Researcher: Which surface of the target does the binder cover? The target is a collagen alpha-1(XII) chain-like protein from Clupeocephala, possibly just one domain, and the binder is a 70-residue minibinder.

Target: CKTVVQADIVFLVDESWSVGQTSFSRVKDFISTIISSFQGMAFGTEGVRFGVTVFGDVPRMRIALTDYSSQEEVLRAVRDLPYVGGSRRMGDALQFLVDTVFSPVISRDHTPKIVVMITNGRSDDLVDAAAKAVADNGISLFAV

Starting binder: SSDFDMFEFALIQIARAIVANYTKKSPEELKPFVEKFFRAFEENGGDPDRIRRAAEELEALIERKAAEAQ

Co-folded model of the target and the binder:
């Protein structure tokens, strides 16, 4: 019998050229290990949902919160994530969380919105306004 | 090592954010989540002392939220 807790958890992943293929592969392993720790929990519309957004020149939603309803599907999608490279425009990425990743169409009422940001450097753009927008929209953001 | 420390940090922070911001059920209903989540973490090689302290912190938070809801 699975544990039912509804939460929306997004990994915001730096894919800039400074990361490199080896480190990006380690990030995928890290994400996979975190998702695997939710073994025994319901996934999908009644449970936990995971997403992955990458950022470099332009933020891209590689896995939407609504894409998959099983742990196995999400883990498979993480294994298949490509490394593209680019700059490190963190401000654009943060605003993208608000506008697209947690848009009203995707978001669930009364559900924790959690972002784990994985980055190894400083932003190439201004972050202050977007960071405020993230906070104002009830998104809990942690960097690793 | 730093990789394992980051894994532990991330999991604890995710669990804390869930407990702190969860409003769909009464706070007491989160106790099984906390127990199950951290048991799985311990079984996968997490530090037992850090796990215990984090679980105690989250259970105390659940109790405070339950008291405030009354």
């Amino acid at each position: 019998c699975k544990t039912v807790v509804q939460a929306d958890i997004v990994f915001l992943v730096d894919e800039s050229w400074s990361v490199g293929q080896t480190s990006f592969s380690r990030v995928k392993d890290f994400i996979s290990t975190i998702i695997s720790s939710f073994q025994g929990m319901a996934f999908g519309t009644e449970g936990v949902r995971f997403g992955v957004t990458v950022f470099g020149d332009v933020p891209r939603m590689r896995i939407a919160l609504t894409d998959y309803s099983s742990q196995e599907e999400v883990l498979r999608a993480v294994r298949d994530l490509p490394y593209v490279g680019g700059s490190r425009r963190m401000g654009d990425a943060l605003q993208f969380l608000v506008d697209t990743v947690f848009s009203p169409v995707i978001s669930r009422d009364h559900t924790p919105k959690i972002v784990v940001m994985i980055t190894n450097g400083r932003s190439d753009d201004l972050v202050d306004a977007a960071a405020k927008a993230v906070a104002d929209n009830g998104i809990s953001l942690f960097a690793v | 090592s730093s990789d394992f420390d980051m894994f532990e940090f991330a999991l604890i922070q995710i669990a804390r954010a869930i407990v702190a911001n969860y409003t769909k059920k009464s706070p007491e209903e989160l106790k099984p989540f906390v127990e199950k989540f951290f048991r799985a973490f311990e079984e996968n090689g997490g530090d037992p002392d850090r796990i215990r302290r984090a679980a105690e912190e989250l259970e105390a938070l659940i109790e405070r939220k339950a008291a405030e809801a009354q």

Modeller: It covers a largely hydrophobic patch formed by a target helix, including I34 and F38, and strands bearing A7, I114, V116 and F142. The binder's first helix lies across it, while the following loop and second helix meet the target's loops around V5, M41 and P112. All structures and outcomes here are predictions, with each change judged by how a model rates the interface and nothing measured.

Researcher: What happens when the binder's loop takes Y to N at position 22 and K to Q at position 25?

Modeller: Y22 rests on the target's V5, Q6 and P112 and hydrogen-bonds to the Q6 backbone, while K25 bonds to the V4 backbone. Predicted binding is improved, so this mutant becomes the current lead. N22 keeps the Q6 bond and P112 contact, and Q25 bonds to both the V4 and Q6 backbones. Amides can donate and accept hydrogen bonds, which may suit this exposed backbone, though neither replacement can be credited alone.

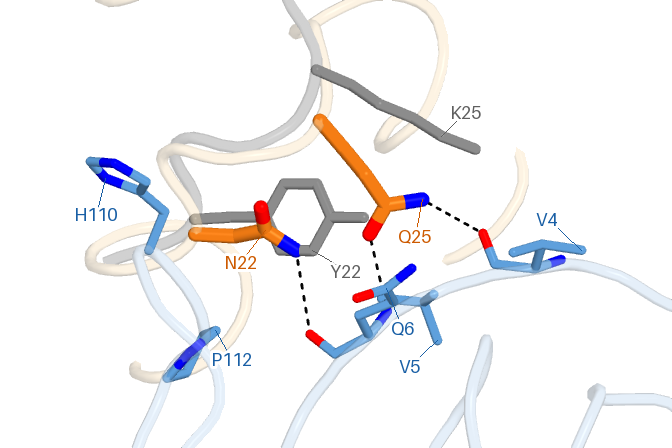
Replacements at binder positions 22 and 25, old side chains gray and new ones orange, with target V4, V5, Q6 and P112 in blue. Only one of the repeated predictions is pictured each time, with dashes for its possible hydrogen bonds; a bond that most other predictions lack is treated as absent in the text.

Researcher: And N to S at position 22 with E to Q at position 29?

Modeller: N22 holds the target's Q6 backbone and P112; E29, in the second helix, only grazes V4. The modelled interaction is about as strong, so the lead stays. S22 loses the hydrogen bond and Q29 remains peripheral, suggesting that this bond is dispensable.

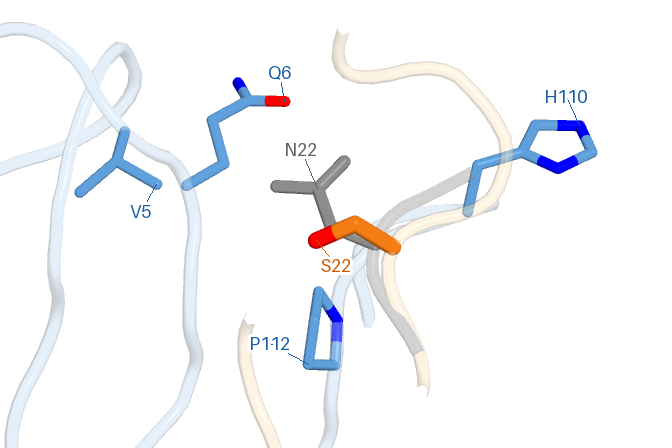
N to S at position 22, near target Q6 and P112.

Researcher: What about I to L at position 14 and E to M at position 29?

Modeller: I14, in the first helix, sits among the target's I9, I114, V116 and F142, and E29 skims V4. Predicted binding is essentially unchanged. L14 reaches the same four residues, as might be expected of an equally large hydrophobic side chain, and M29 stays at the margin.

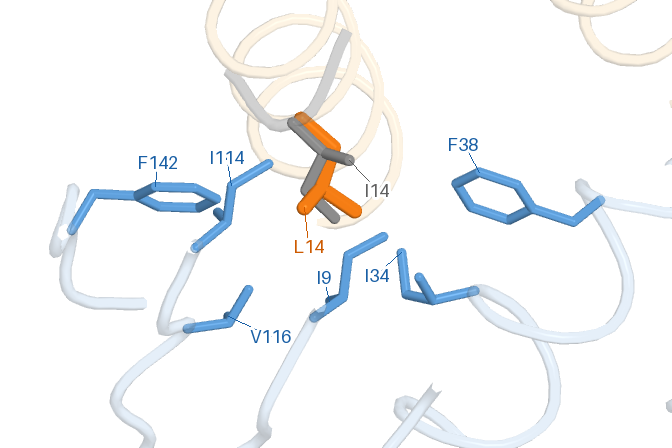
I to L at position 14, among target I9, I114, V116 and F142.

Researcher: Take Q to D at position 25 and K to H at position 36.

Modeller: Q25 bonds to the target's V4 and Q6 backbones, and K36, in the second helix, to T3. The pair is predicted to destabilize the complex. H36 keeps T3 and adds Q39, G40 and M41, but D25 loses its hold, as does the binder's N22. Aspartate is shorter and cannot donate side-chain hydrogen bonds, so it is the likelier cause.

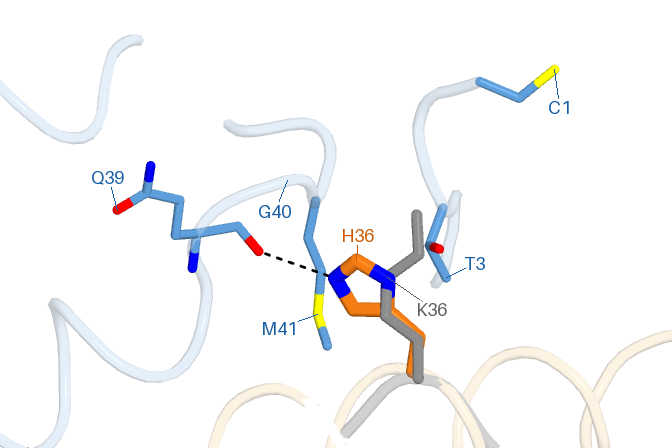
K to H at position 36, near target T3, Q39, G40 and M41.

Researcher: How do D to E at position 3 and F to Y at position 37 fare?

Modeller: D3, at the start of the first helix, forms a salt bridge with the target's R26. F37, in the second, lies against its S37, F38 and M41. The score puts this mutant about level with the lead. E3 keeps the bridge and Y37 still covers F38 and M41, so the main chemistry appears preserved.

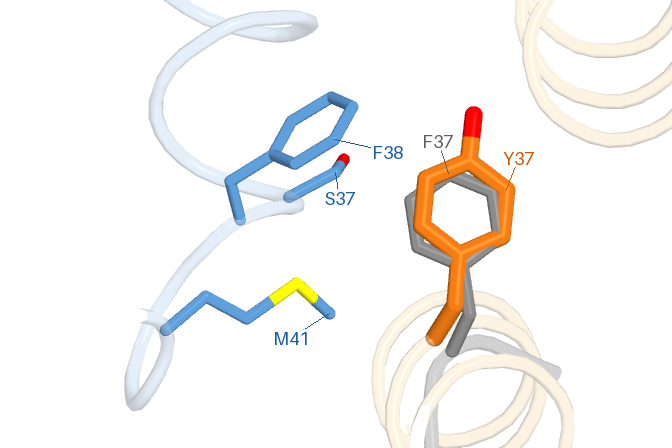
F to Y at position 37, beside target S37, F38 and M41.

Researcher: Suppose we make N to Y at position 22 and F to Y at position 33.

Modeller: N22 engages the target's Q6 and P112, while F33, in the second helix, nestles against V5 and M41. The modelled interaction gets much weaker. Y33 keeps both partners, but Y22 finds no stable contact and the loop loses its backbone bonds to target H110. A hydroxyl in hydrophobic surroundings may be costly, but the restored Y22 could also contribute.

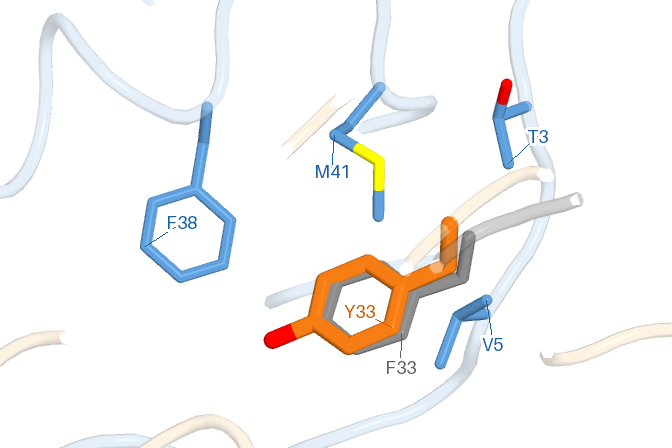
F to Y at position 33, near target V5 and M41.

Researcher: What of I to Q at position 14, N to L at position 21 and K to I at position 24?

Modeller: I14 fills the hydrophobic patch around the target's I114 and V116. N21 touches P112 and bonds to S140, and the loop's K24 bonds to Q6 and T111. The combination is computed to be highly unfavorable. The model cannot place this binder reliably, so its contacts are unknown. Burying a polar group while removing side-chain hydrogen bonds is a plausible explanation.

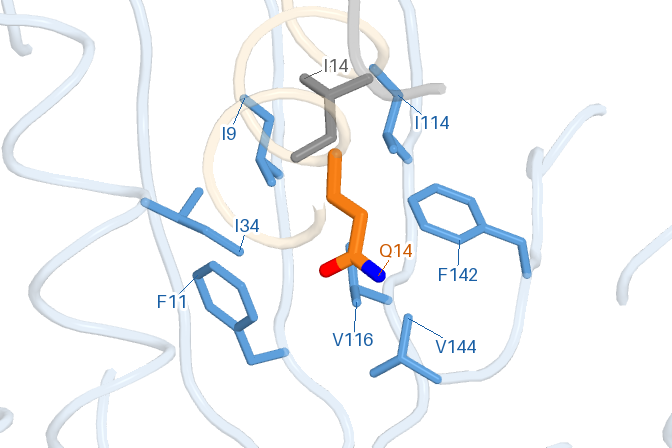
I to Q at position 14, laid onto the earlier design's pose, among target I9, I114, V116 and F142.

Researcher: Consider A to I at position 17, K to R at position 24 and F to M at position 37.

Modeller: A17, in the first helix, touches the target's I114; K24 meets Q6, H110 and T111; F37 covers S37, F38 and M41. Predicted binding hardly moves. I17 extends to S140 and F142, R24 retains Q6 and H110, and M37 keeps the ring's partners. These sites seem to accept related side chains.

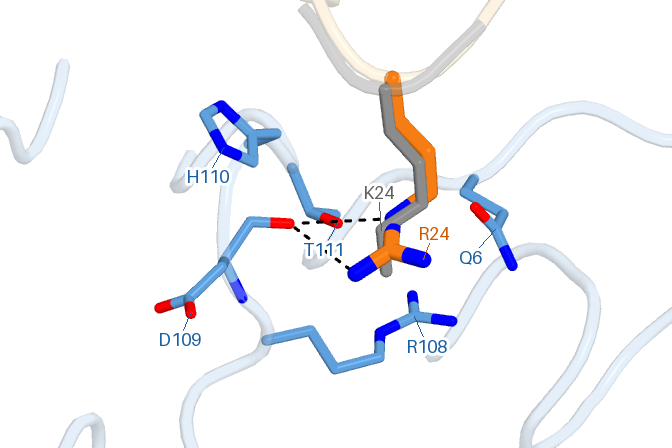
K to R at position 24, beside target Q6, D109 and H110.

Researcher: And I to A at position 18, Q to E at position 25 and F to S at position 33?

Modeller: I18, in the first helix, leans on the target's A7 and F38, Q25 bonds to the V4 and Q6 backbones, and F33 covers V5 and M41. This mutant is far inferior by the score. All three new residues make only glancing contact. Losing two large hydrophobic side chains and a hydrogen-bond donor probably explains it, in unknown proportions.

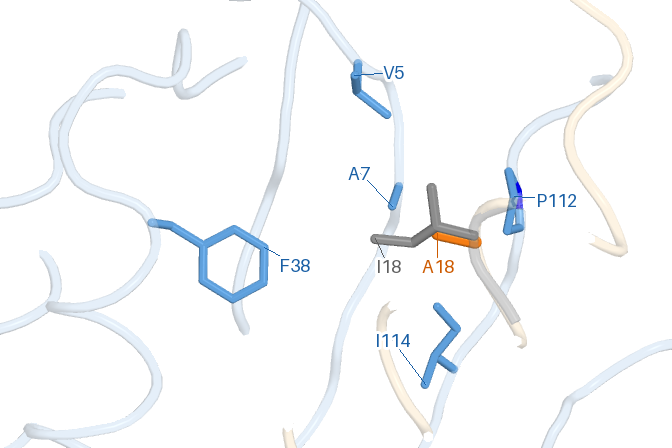
I to A at position 18, near target A7, F38 and I114.

Researcher: What does D to E at position 3 do alongside F to M at position 33?

Modeller: D3 pairs with the target's R26, and F33 lies on V5 and M41. Predicted binding is reduced. E3 now only brushes R26, while M33 keeps both partners. Since E3 was tolerated earlier, suspicion falls on M33, whose flexible chain may fit less snugly than a ring.

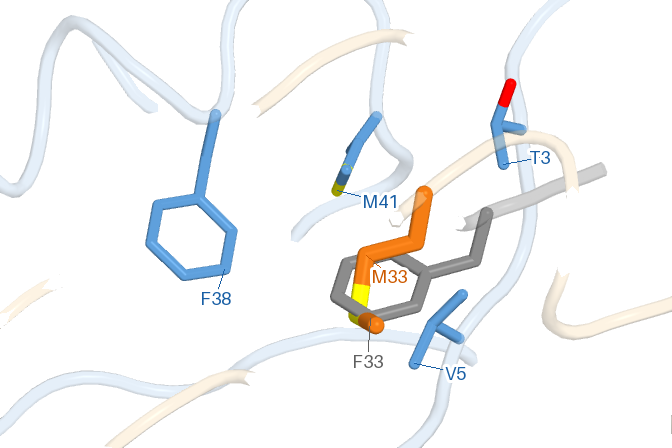
F to M at position 33, near target V5 and M41.

Researcher: How about L to N at position 11 with L to S at position 30?

Modeller: L11, in the first helix, contacts the target's I34 and S37, whereas L30, in the second, scarcely reaches V5. These replacements are predicted to destabilize the complex severely. N11 bonds to S37 but leaves I34, and S30 has no lasting contact. Polar groups here may disturb the interface or the binder's own packing.

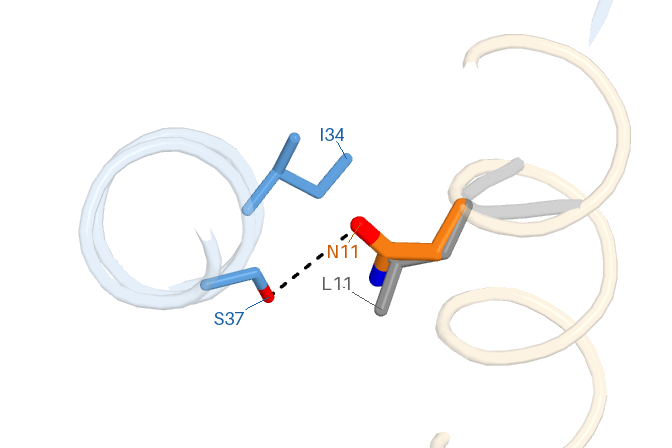
L to N at position 11, beside target I34 and S37.

Researcher: What comes of F to L at position 7, P to R at position 32 and F to V at position 41?

Modeller: F7, in the first helix, rests on the target's T33 and I34. In the second helix, P32 grazes T3 and F41 has no regular target partner. The modelled interaction gets stronger, and all three replacements enter the current lead. L7 adds the target's F30, which the binder's M6 now also reaches; R32 and V41 make no steady contact. Leucine may seat the helix better, or removing proline may steady the second helix, but the effects cannot be separated.

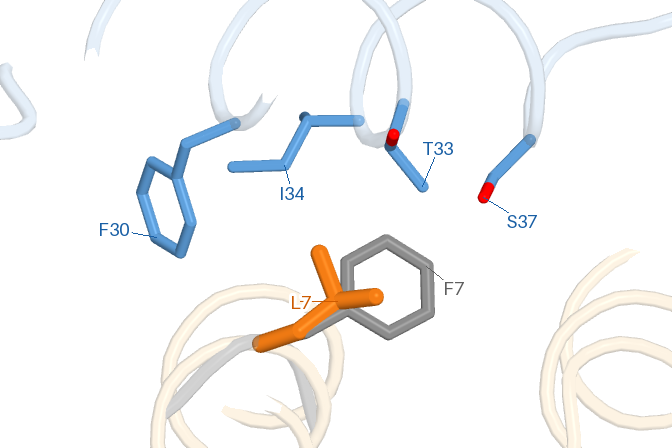
F to L at position 7, against target F30, T33 and I34.

Researcher: From there, what about D to Y at position 3 and A to V at position 17?

Modeller: D3 bridges to the target's R26 and A17 touches I114. The computed effect is roughly neutral, so the lead stands. Y3 trades the bridge for contact with F30. V17 adds S140 and F142, but the binder's N21 loses its S140 bond, so gains and losses may cancel.

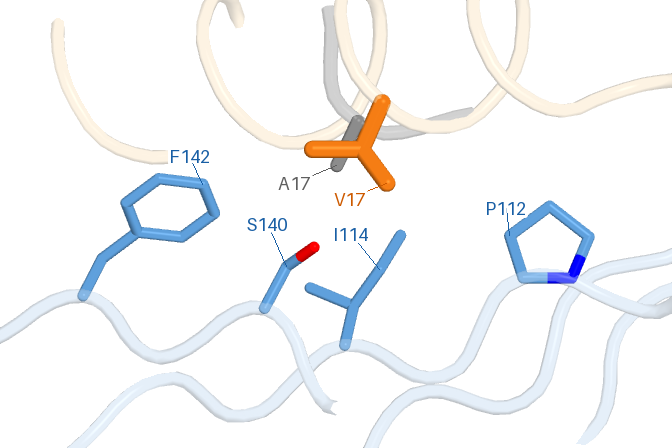
A to V at position 17, near target I114, S140 and F142.

Researcher: And L to A at position 11 with Q to F at position 25?

Modeller: L11 contacts the target's I34, while Q25 lies along V4 and V5 and bonds to the Q6 backbone. Predicted binding stays about the same. A11 hardly reaches I34, and F25 spreads over V4, V5 and Q6. Apparently position 11 can be small in this combination, and packing may substitute for hydrogen bonding at 25.

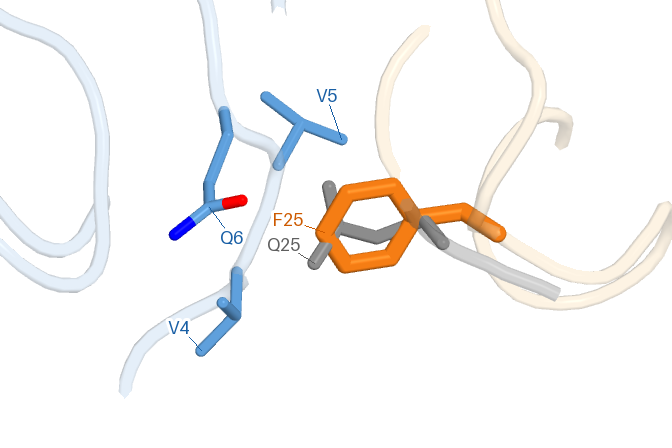
Q to F at position 25, beside target V4, V5 and Q6.

Researcher: Take L to F at position 7, I to N at position 14 and N to S at position 21.

Modeller: L7 meets the target's F30, T33 and I34; I14 sits on I114 and V116; N21 touches P112 and bonds to S140. Predicted binding is sharply reduced. F7 keeps all three partners, but N14 largely withdraws from the patch and S21 loses the S140 bond. A polar residue at 14 is again a likely cause, though not an isolated one.

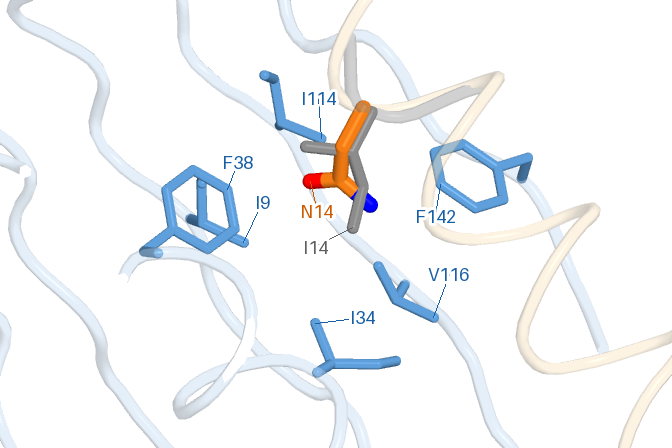
I to N at position 14, among target I9, I114, V116 and F142.

Researcher: What happens with I to W at position 18 and F to V at position 33?

Modeller: I18 contacts the target's A7 and F38, and F33 its V5 and M41. The pair is computed to be unfavorable. W18 leaves F38 for V5, Q6 and P112 while keeping A7, and V33 loses M41. Tryptophan may crowd the binder's loop, where N22 loses its contacts, and valine may be too short.

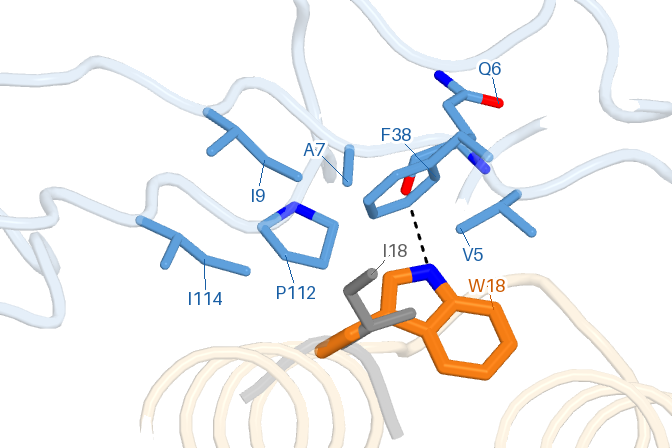
I to W at position 18, near target V5, Q6, A7 and P112.

Researcher: How do N to Q at position 21 and L to A at position 30 compare?

Modeller: N21 meets the target's P112 and S140, and L30 just skims V5. The modelled interaction is neither clearly stronger nor weaker. Q21 gives up the S140 bond to lie along H110, T111 and P112, and A30 is out of reach. Neither that bond nor the leucine seems essential.

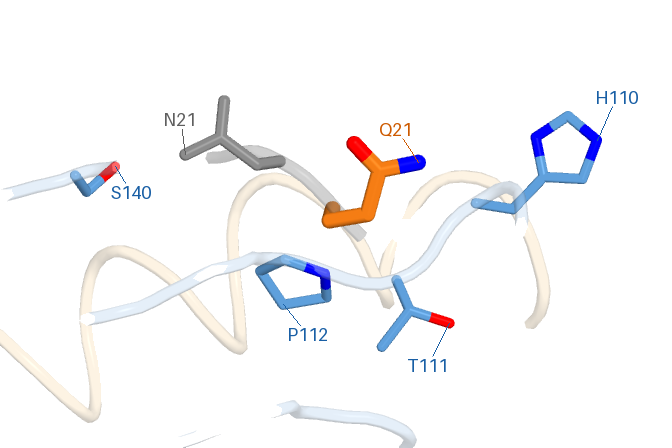
N to Q at position 21, near target H110, T111, P112 and S140.

Researcher: What of D to R at position 3 and R to A at position 53?

Modeller: D3 pairs with the target's R26, while R53, in the third helix, lies off the interface. The mutant is comparable by the score. Neither new residue holds on to the target. Since even reversing the charge is tolerated, the salt bridge probably contributes little.

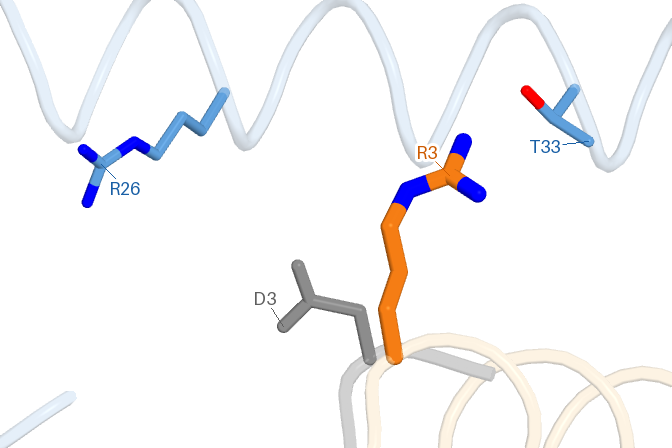
D to R at position 3, near target R26 and T33.

Researcher: And D to Y at position 3 with A to E at position 17?

Modeller: D3 has its bridge to the target's R26, and A17 its contact with I114. Predicted binding is about unchanged. Y3 again lies on F30, and E17 keeps I114 while bonding to S140 in place of the binder's N21. Position 17 seems close enough to the patch's edge to accommodate a charge.

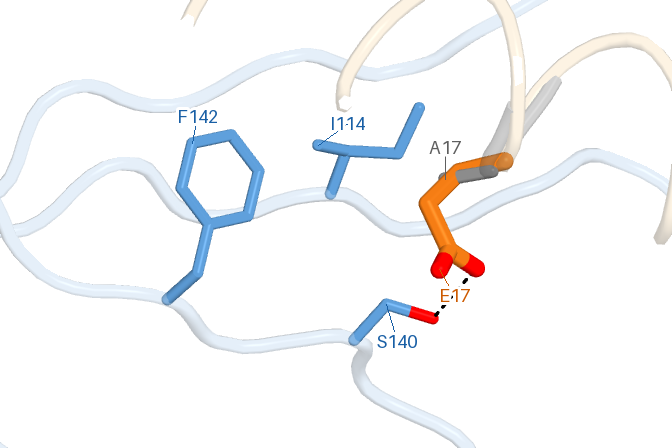
A to E at position 17, near target I114, S140 and F142.

Researcher: Which design comes out best overall?

Modeller: The current lead, which is far superior to the start by the score and has a confidently predicted interface. It carries F to L at position 7, Y to N at 22, K to Q at 25, P to R at 32 and F to V at 41.

Final binder: SSDFDMLEFALIQIARAIVANNTKQSPEELKRFVEKFFRAVEENGGDPDRIRRAAEELEALIERKAAEAQ

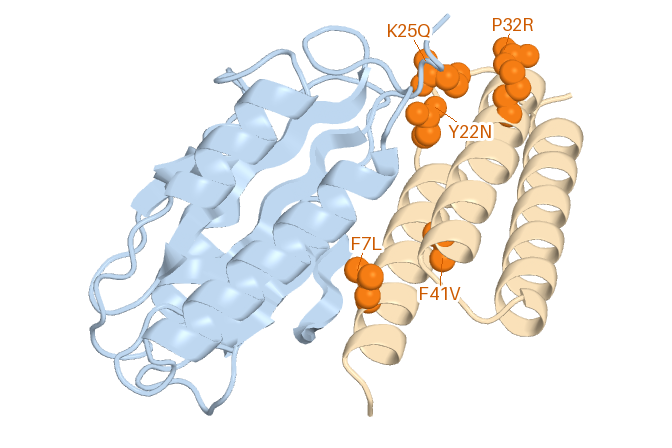
The final complex, with the target pale blue, the binder pale orange and side chains that differ from the start as orange spheres.

Researcher: So what does this target want from a binder?

Modeller: The predictions favor hydrophobic side chains of the right size, although every mutant combines replacements, so individual roles remain inferences. In the first helix, that means L at 7 against the target's F30 and I34, I or L at 14 on I114 and V116, and I at 18 against A7 and F38. In the second, they favor F at 33 on the target's V5 and M41, with F, Y or M at 37. In the loop, N or S at 22 and Q or F at 25 suit the target's V4 to Q6 stretch. Binder positions 3, 17 and 29 are permissive, and extra contacts there bring no clear predicted gain.

The choices to avoid are those found in mutants with weaker predicted binding: polar residues at 14, acids at 25, A or W at 18, and Y, S, M or V at 33. Positions 11 and 30 each tolerate alanine, but the predictions disfavor making both polar.